A binder for this target, a winged helix-turn-helix transcriptional regulator from Micrococcales, has to grip a small surface where oily, aromatic and polar groups lie close together. Covering the nonpolar parts can release water, but each polar group buried along the way needs a new hydrogen-bond partner.

The target sequence, which may be a single domain of the protein, is: MAIDVDAHEARRAQELLSLTATEFALLRYLAEHQRRVLSKDELLRKVWGADFDGAAHVVELYVSYLRKKVDSGREPLIHTVRGEGYVMRPPLA

The starting binder, a nanobody of 112 residues, is: EVQLVESGGGLVQAGGSLRLSCVASGIGANGNVAAWYRQPPGNERDWVATILGSRTYYADSVKGRFTVSRDNAKNTLYLQMNSLEPEDTATYYCWDLDNRIWGQGTLVTVSS

Computed backbone of the complex, before any changes:
């Protein structure tokens, strides 16, 4: 998967992904912190710039949107660690 | 681009009600996930309420008094504020979480 920060574009298997601005920001943050489990609270703060109780479901929604675009039909990159958060792991080499 | 315009603010006595509106316009103004925030004078911006599809979420300080809703046909987010208290005095902002943009704000002043 390739991420072009200056162009705000992401590609998987050379296919341009049709991401909203928020989906791109979420993908970028996950990719910058690969192999580290990121809590919903950290993602909310870093991606949305917000720190508000009860809004962790926003993170769940956008991770679901992102998975449909990035992982559907492909080896998954984005994984849920139940009770802890989300992690991006590279595919097998 | 998406633009958000809040309205409906004003001066109201304690115990009163106001209904705020946030109209979204422009390309991509679908309003899937939106929130209300408020900034009391001289303080940081605080979260008030979020609407996510059919689900609603509220800060403890407003639960039971405020109701967030949305009219998708009009791309309009609403905040119904009942039983207003002086502590609710603030500039109220809507925030489009999908596009990560803020409105200009509408001032609510609650007098005792």
């Amino acid at each position: 998967m390739a991420i072009d920060v200056d162009a705000h574009e992401a590609r998987r298997a050379q296919e341009l992904l049709s991401l909203t601005a928020t989906e791109f920001a979420l993908l970028r943050y996950l990719a910058e912190h690969q192999r580290r489990v990121l809590s919903k609270d950290e993602l909310l703060r870093k991606v949305w710039g917000a720190d508000f109780d009860g809004a962790a479901h926003v993170v769940e929604l956008y991770v679901s949107y992102l998975r449909k675009k990035v992982d559907s039909g492909r080896e998954p990159l984005i994984h849920t660690v139940r009770g802890e958060g989300y992690v991006m792991r590279p595919p097998l080499a | 681009e998406v633009q958000l315009v809040e309205s409906g603010g004003g001066l109201v006595q304690a115990g009163g009600s106001l209904r705020l509106s946030c109209v979204a316009s422009g390309i991509g103004a679908n309003g899937n996930v939106a929130a209300w925030y408020r900034q009391p004078p001289g303080n940081e911006r605080d979260w008030v309420a979020t609407i996510l599809g059919s689900r609603t979420y509220y800060a403890d300080s407003v639960k039971g008094r405020f109701t967030v809703s949305r009219d998708n046909a009009k791309n309009t987010l609403y905040l119904q504020m009942n039983s207003l208290e002086p502590e609710d005095t603030a500039t109220y902002y809507c925030w489009d979480l999908d596009n990560r943009i803020w409105g200009q704000g509408t001032l609510v002043t609650v007098s005792s």

Residues are numbered sequentially along each chain, without an antibody numbering scheme. Every structure here is computed, and every statement about binding is inferred from those structures, with nothing measured. Each design is compared with the baseline, the best design so far. At first this is the starting nanobody, which has no reliable placement on the target.

What happens when the binder's CDR2 loop takes the swap Tyr57Ser? Predicted affinity stays about level. A large aromatic ring gives way to a small hydroxyl side chain, but neither version settles on the target, so there are no dependable contacts to compare.

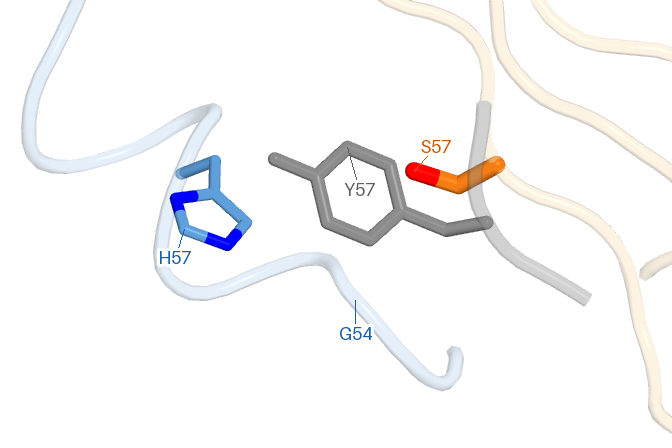
Binder swap Tyr57Ser near target Gly54 and His57, with the old side chain gray, the new one orange and target residues blue. The close-ups each come from a single predicted structure, whose polar contacts are dashed; the description keeps to bonds found in a majority of the models.

How does the binder fare with Tyr57Pro in CDR2 and Leu97Tyr in CDR3? It is about as good a predicted binder as the baseline. Proline restricts the backbone and tyrosine adds a ring with a polar tip, yet the binding position remains unresolved. The pair is set aside.

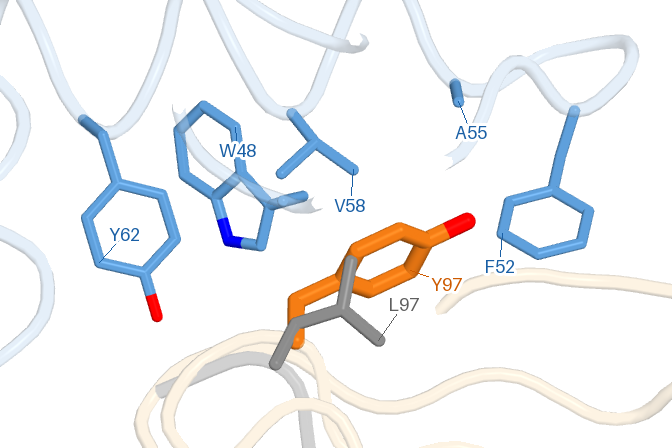
Binder swap Leu97Tyr with target Trp48, Phe52, Val58 and Tyr62.

What comes of combining Val33Pro in the binder's CDR1 with Gly53Leu in its CDR2? Little changes in predicted affinity. Both swaps limit backbone freedom, and leucine adds nonpolar bulk, but no trustworthy complex emerges and neither is kept.

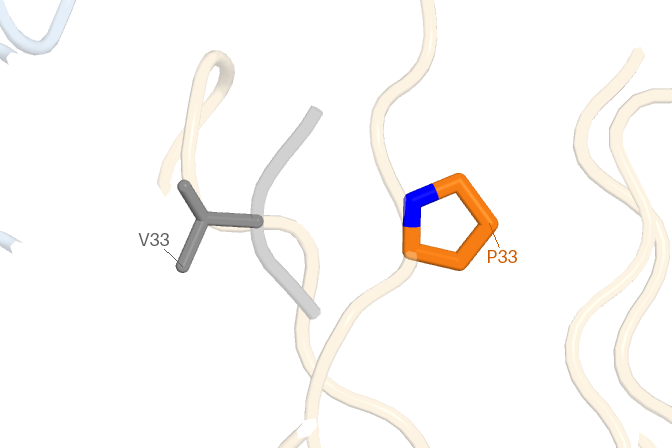
Binder swap Val33Pro, with the old binder laid onto the new pose and no target residue near enough to draw.

What does Arg100Glu do in the binder's CDR3? Predicted affinity falls. A positive, hydrogen-bond-donating side chain becomes a negative acceptor, which may suit the target less well. With both versions uncertainly placed, no particular contact explains the drop. Arg100 stays.

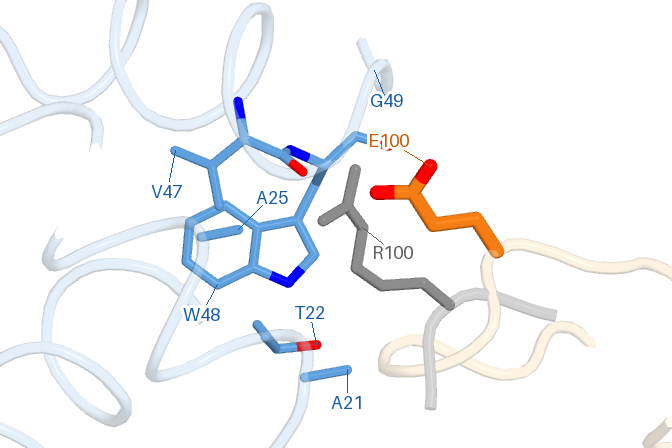
Binder swap Arg100Glu with target Ala21, Thr22, Val47 and Trp48.

Does Tyr57Met in the binder's CDR2 make a difference? The design is expected to bind about as strongly as the baseline. Flexible, nonpolar methionine leaves the nanobody without a settled position, just as serine does, and the baseline stands.

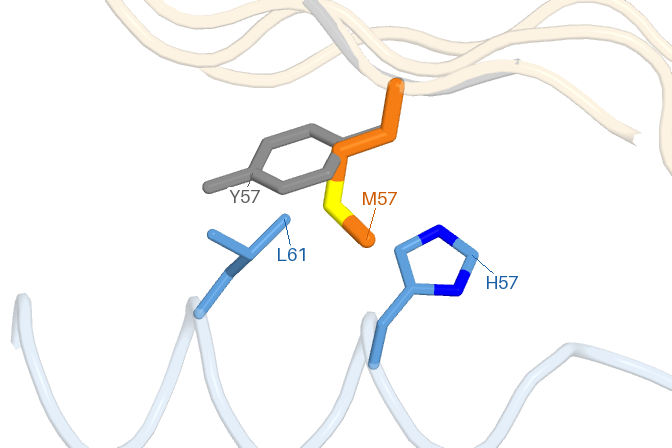
Binder swap Tyr57Met near target His57 and Leu61, with the old binder laid onto the new pose.

What follows when the binder's CDR2 receives both Arg55Tyr and Tyr57Asn? The result is a poorer predicted binder. The loop loses a positive charge and carries its aromatic ring at a different position. No reliable contacts account for the loss, and it cannot be assigned to either swap alone. Both are dropped.

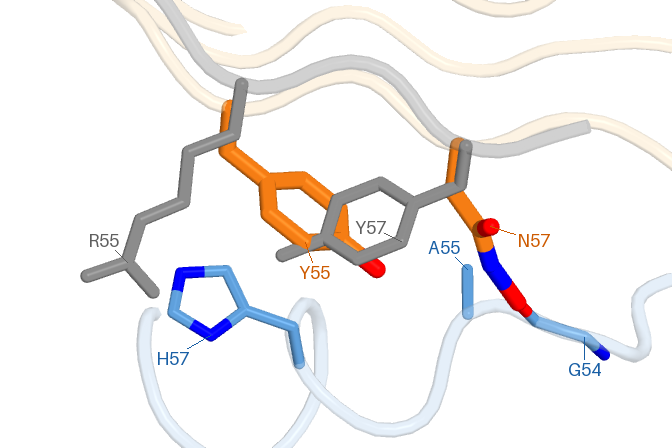
Binder swaps Arg55Tyr and Tyr57Asn with target Gly54, Ala55 and His57.

How about Leu52Ile, also in the binder's CDR2? Predicted affinity is essentially unchanged. The swap moves a branch closer to the backbone while preserving size and oily character. The complex is as uncertain as before, and Leu52 remains.

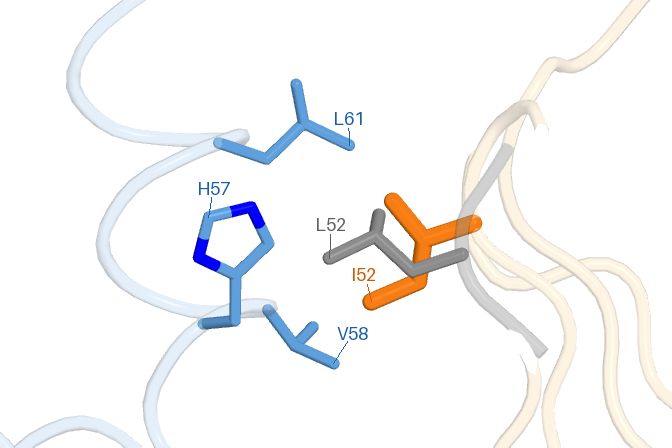
Binder swap Leu52Ile with target His57, Val58 and Leu61.

What does the same exchange do in the binder's CDR3, as Leu97Ile? This design is neither a better nor a poorer predicted binder to any clear degree. Reshaping this side chain alone produces no credible binding position, so the starting sequence is still the baseline.

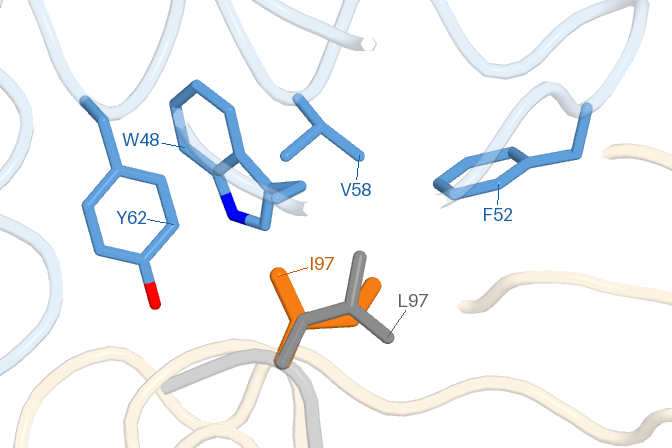
Binder swap Leu97Ile with target Trp48, Phe52, Val58 and Tyr62.

What if Leu97Ile is joined by Asn99Trp in the same binder loop? Predicted affinity rises, and the nanobody takes up a well-defined position where it had none. Binder Ile97 lies against target Phe52 and Tyr62, and its backbone hydrogen-bonds to target Thr22. Binder Trp99 rests on target Thr20, plausibly covering it with the broad indole face.

Since Leu97Ile alone makes little difference, adding tryptophan appears to tip the balance, though whether it needs the isoleucine is untested. Both swaps enter the new baseline.

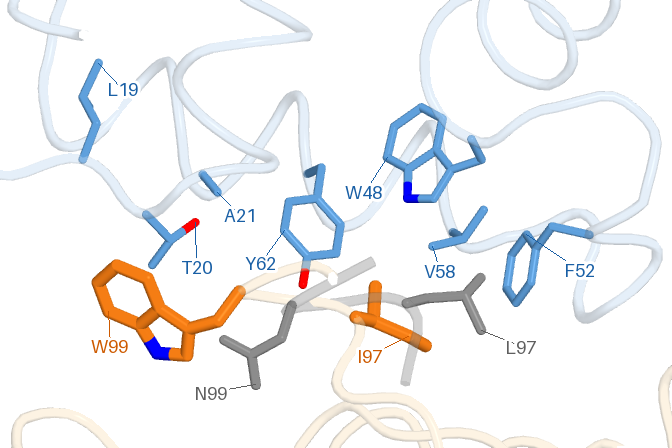
Binder swaps Leu97Ile and Asn99Trp with target Thr20, Ala21, Phe52 and Tyr62.

How does this baseline respond to Leu52Arg and Tyr57Gln in CDR2? The design is expected to be a much weaker binder. Before the swaps, binder Leu52 leans on target Val58 and binder Tyr57 on target His57; afterward, the complex has no dependable arrangement. A charge beside nonpolar valine could be costly, as could losing the ring, but the pair does not separate these effects. Neither swap is kept.

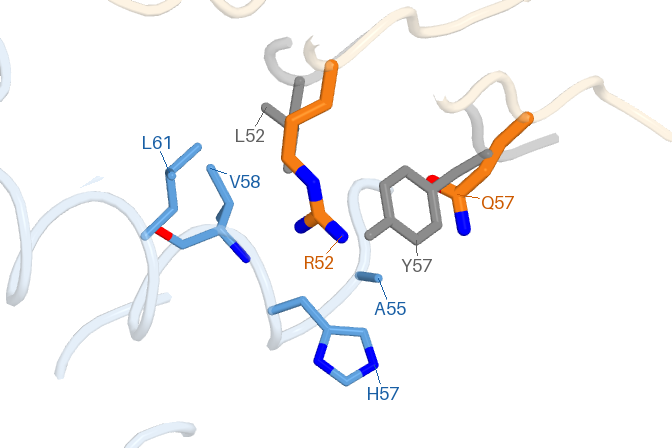
Binder swaps Leu52Arg and Tyr57Gln with target Ala55, His57, Val58 and Leu61.

What is the effect of Tyr57Arg alone in the binder's CDR2? Predicted affinity falls. The tyrosine's contact with target His57 goes, along with confidence in the whole placement. A flexible, charged chain may fit here less well than a flat ring. The earlier neutral swaps at this position are consistent with that, since they have no settled interface to disturb. Tyr57 is retained.

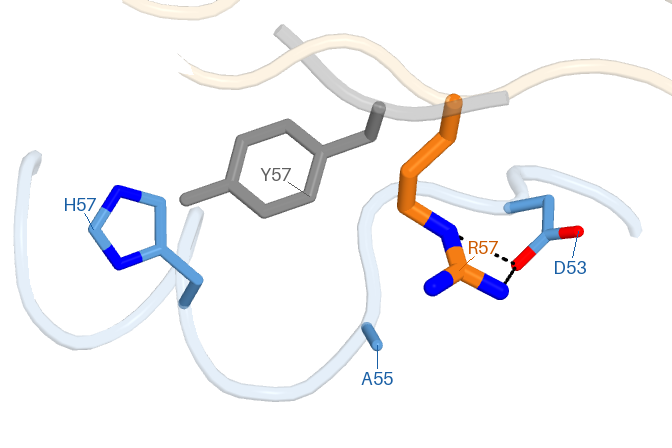
Binder swap Tyr57Arg with target Asp53, Ala55 and His57.

What does Val33Asn bring to the binder's CDR1? It gives a better predicted binder. Valine only sits against target Tyr62, whereas asparagine hydrogen-bonds to target Tyr62 and Tyr65. An amide can both donate and accept hydrogen bonds, which probably suits the tyrosine hydroxyls. The gain comes even though binder Tyr57 loses touch with target His57, so that particular contact seems dispensable. Asn33 joins the baseline.

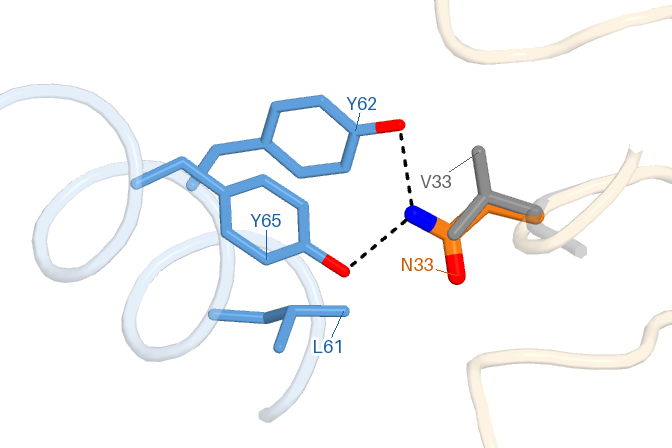
Binder swap Val33Asn with target Leu61, Tyr62 and Tyr65.

What happens if Trp99Asn restores the original residue in the binder's CDR3? A weaker binder is expected. Tryptophan lies against target Thr20, while the smaller asparagine only grazes target Ala21. This reversal isolates position 99 and supports the idea that the ring's coverage matters. Trp99 stays.

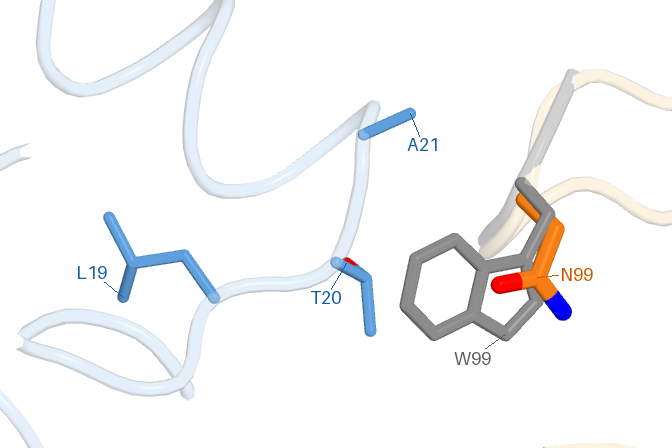
Binder swap Trp99Asn with target Leu19, Thr20 and Ala21.

How do Leu52Asn and Arg55Lys work together in the binder's CDR2? Predicted affinity falls sharply. Binder Leu52 reaches target Val58 and Leu61, but asparagine keeps only Val58. Binder Lys55 lies against target His57 as the arginine does. A polar amide on an oily patch is a plausible cause, although lysine also lacks arginine's flat guanidinium group, and either swap could be responsible. The baseline is unchanged.

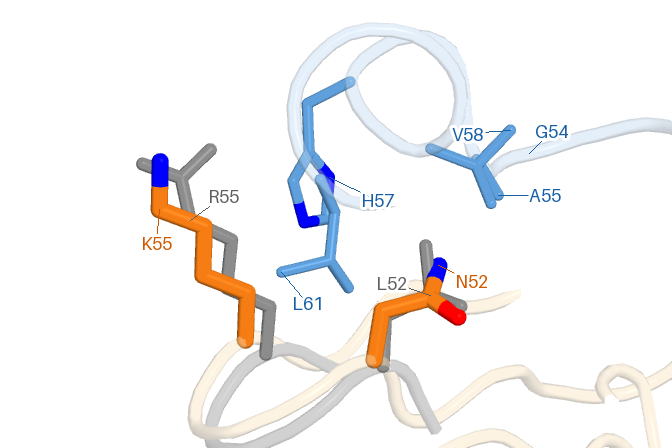
Binder swaps Leu52Asn and Arg55Lys with target His57, Val58 and Leu61.

What results from Thr50Ile in the binder's CDR2? The design is a far better predicted binder. Threonine merely brushes target Phe52, Asp53 and Gly54, while isoleucine fits against target Phe52 and Ala55. Losing the hydroxyl and adding hydrocarbon probably lets this position fill a nonpolar gap.

Other contacts shift too. In the binder's framework, Tyr37 gains a hydrogen bond to target Asp51, and Trp47 settles against the same residue. Binder Asp46 comes close to that like charge, and binder Leu52 leaves target Leu61, but these apparent costs are outweighed. Ile50 is carried forward.

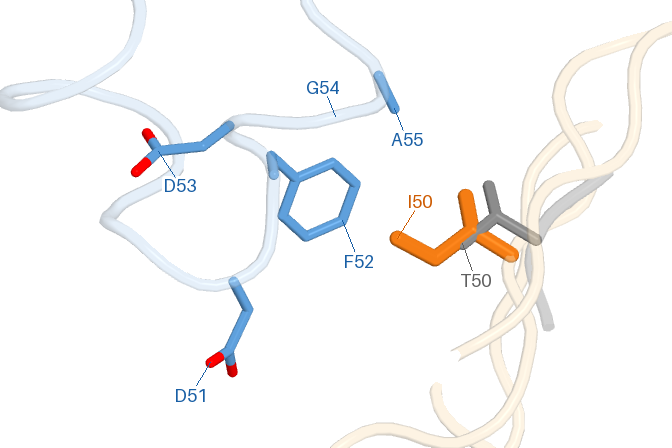
Binder swap Thr50Ile with target Asp51, Phe52, Asp53, Gly54 and Ala55.

What does Trp99Met do in the binder's CDR3? Predicted affinity falls steeply. Methionine gives up tryptophan's contact with target Thr20 and only skims target Ala21. The backbone of binder Asp98 loses its hydrogen bond to target Thr20, and binder Tyr37 trades its bond to target Asp51 for contact with target Phe52. The like-charge approach of binder Asp46 to target Asp51 disappears, without rescuing the design. Since both asparagine and methionine fall short, the position seems to need a broad, rigid side chain, beyond simple hydrophobicity. The swap is discarded.

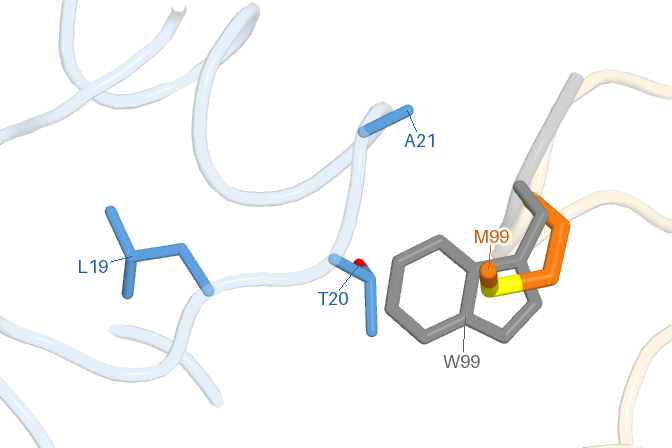
Binder swap Trp99Met with target Leu19, Thr20 and Ala21.

The best design overall carries Val33Asn, Thr50Ile, Leu97Ile and Asn99Trp. It has a confidently modelled interface and is expected to be a far stronger binder than the starting nanobody.

Its sequence is: EVQLVESGGGLVQAGGSLRLSCVASGIGANGNNAAWYRQPPGNERDWVAIILGSRTYYADSVKGRFTVSRDNAKNTLYLQMNSLEPEDTATYYCWDIDWRIWGQGTLVTVSS

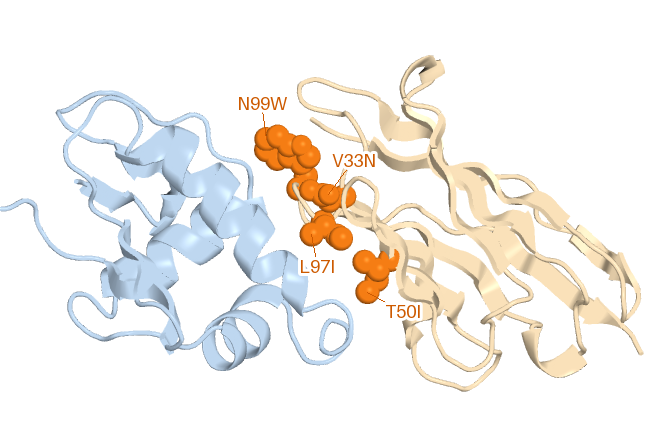
The whole final complex, with the target pale blue, the binder pale orange and side chains that differ from the start as orange spheres.

For this target, the predictions favor nonpolar cover over its hydrophobic patch, with hydrogen-bond partners alongside. Binder Ile50, Trp95 and Ile97 gather around target Phe52, and binder Leu52 covers target Val58. The best-supported choices are a branched hydrocarbon at binder position 50, a large aromatic ring at 99 over target Thr20, and a small amide at 33 facing target Tyr62 and Tyr65.

The modelled CDR3 supplies much of the polar network. Binder Ile97 and Asp98 use their backbones to bond to the target's Thr20 to Thr22 stretch, and Asp98 also bonds to target Tyr62. Binder Arg100 bonds to target Thr22 and the backbone of target Val47, which may explain why glutamate fares poorly there. Binder Tyr57 ends up against target Gly54 and Ala55, binder Arg55 against target His57, and binder Tyr37 and Trp47 against target Asp51.

The predictions argue against asparagine or methionine at binder position 99, a negative charge at 100 and arginine at 57. They also suggest keeping position 52 nonpolar and arginine at 55, though that evidence comes only from paired swaps.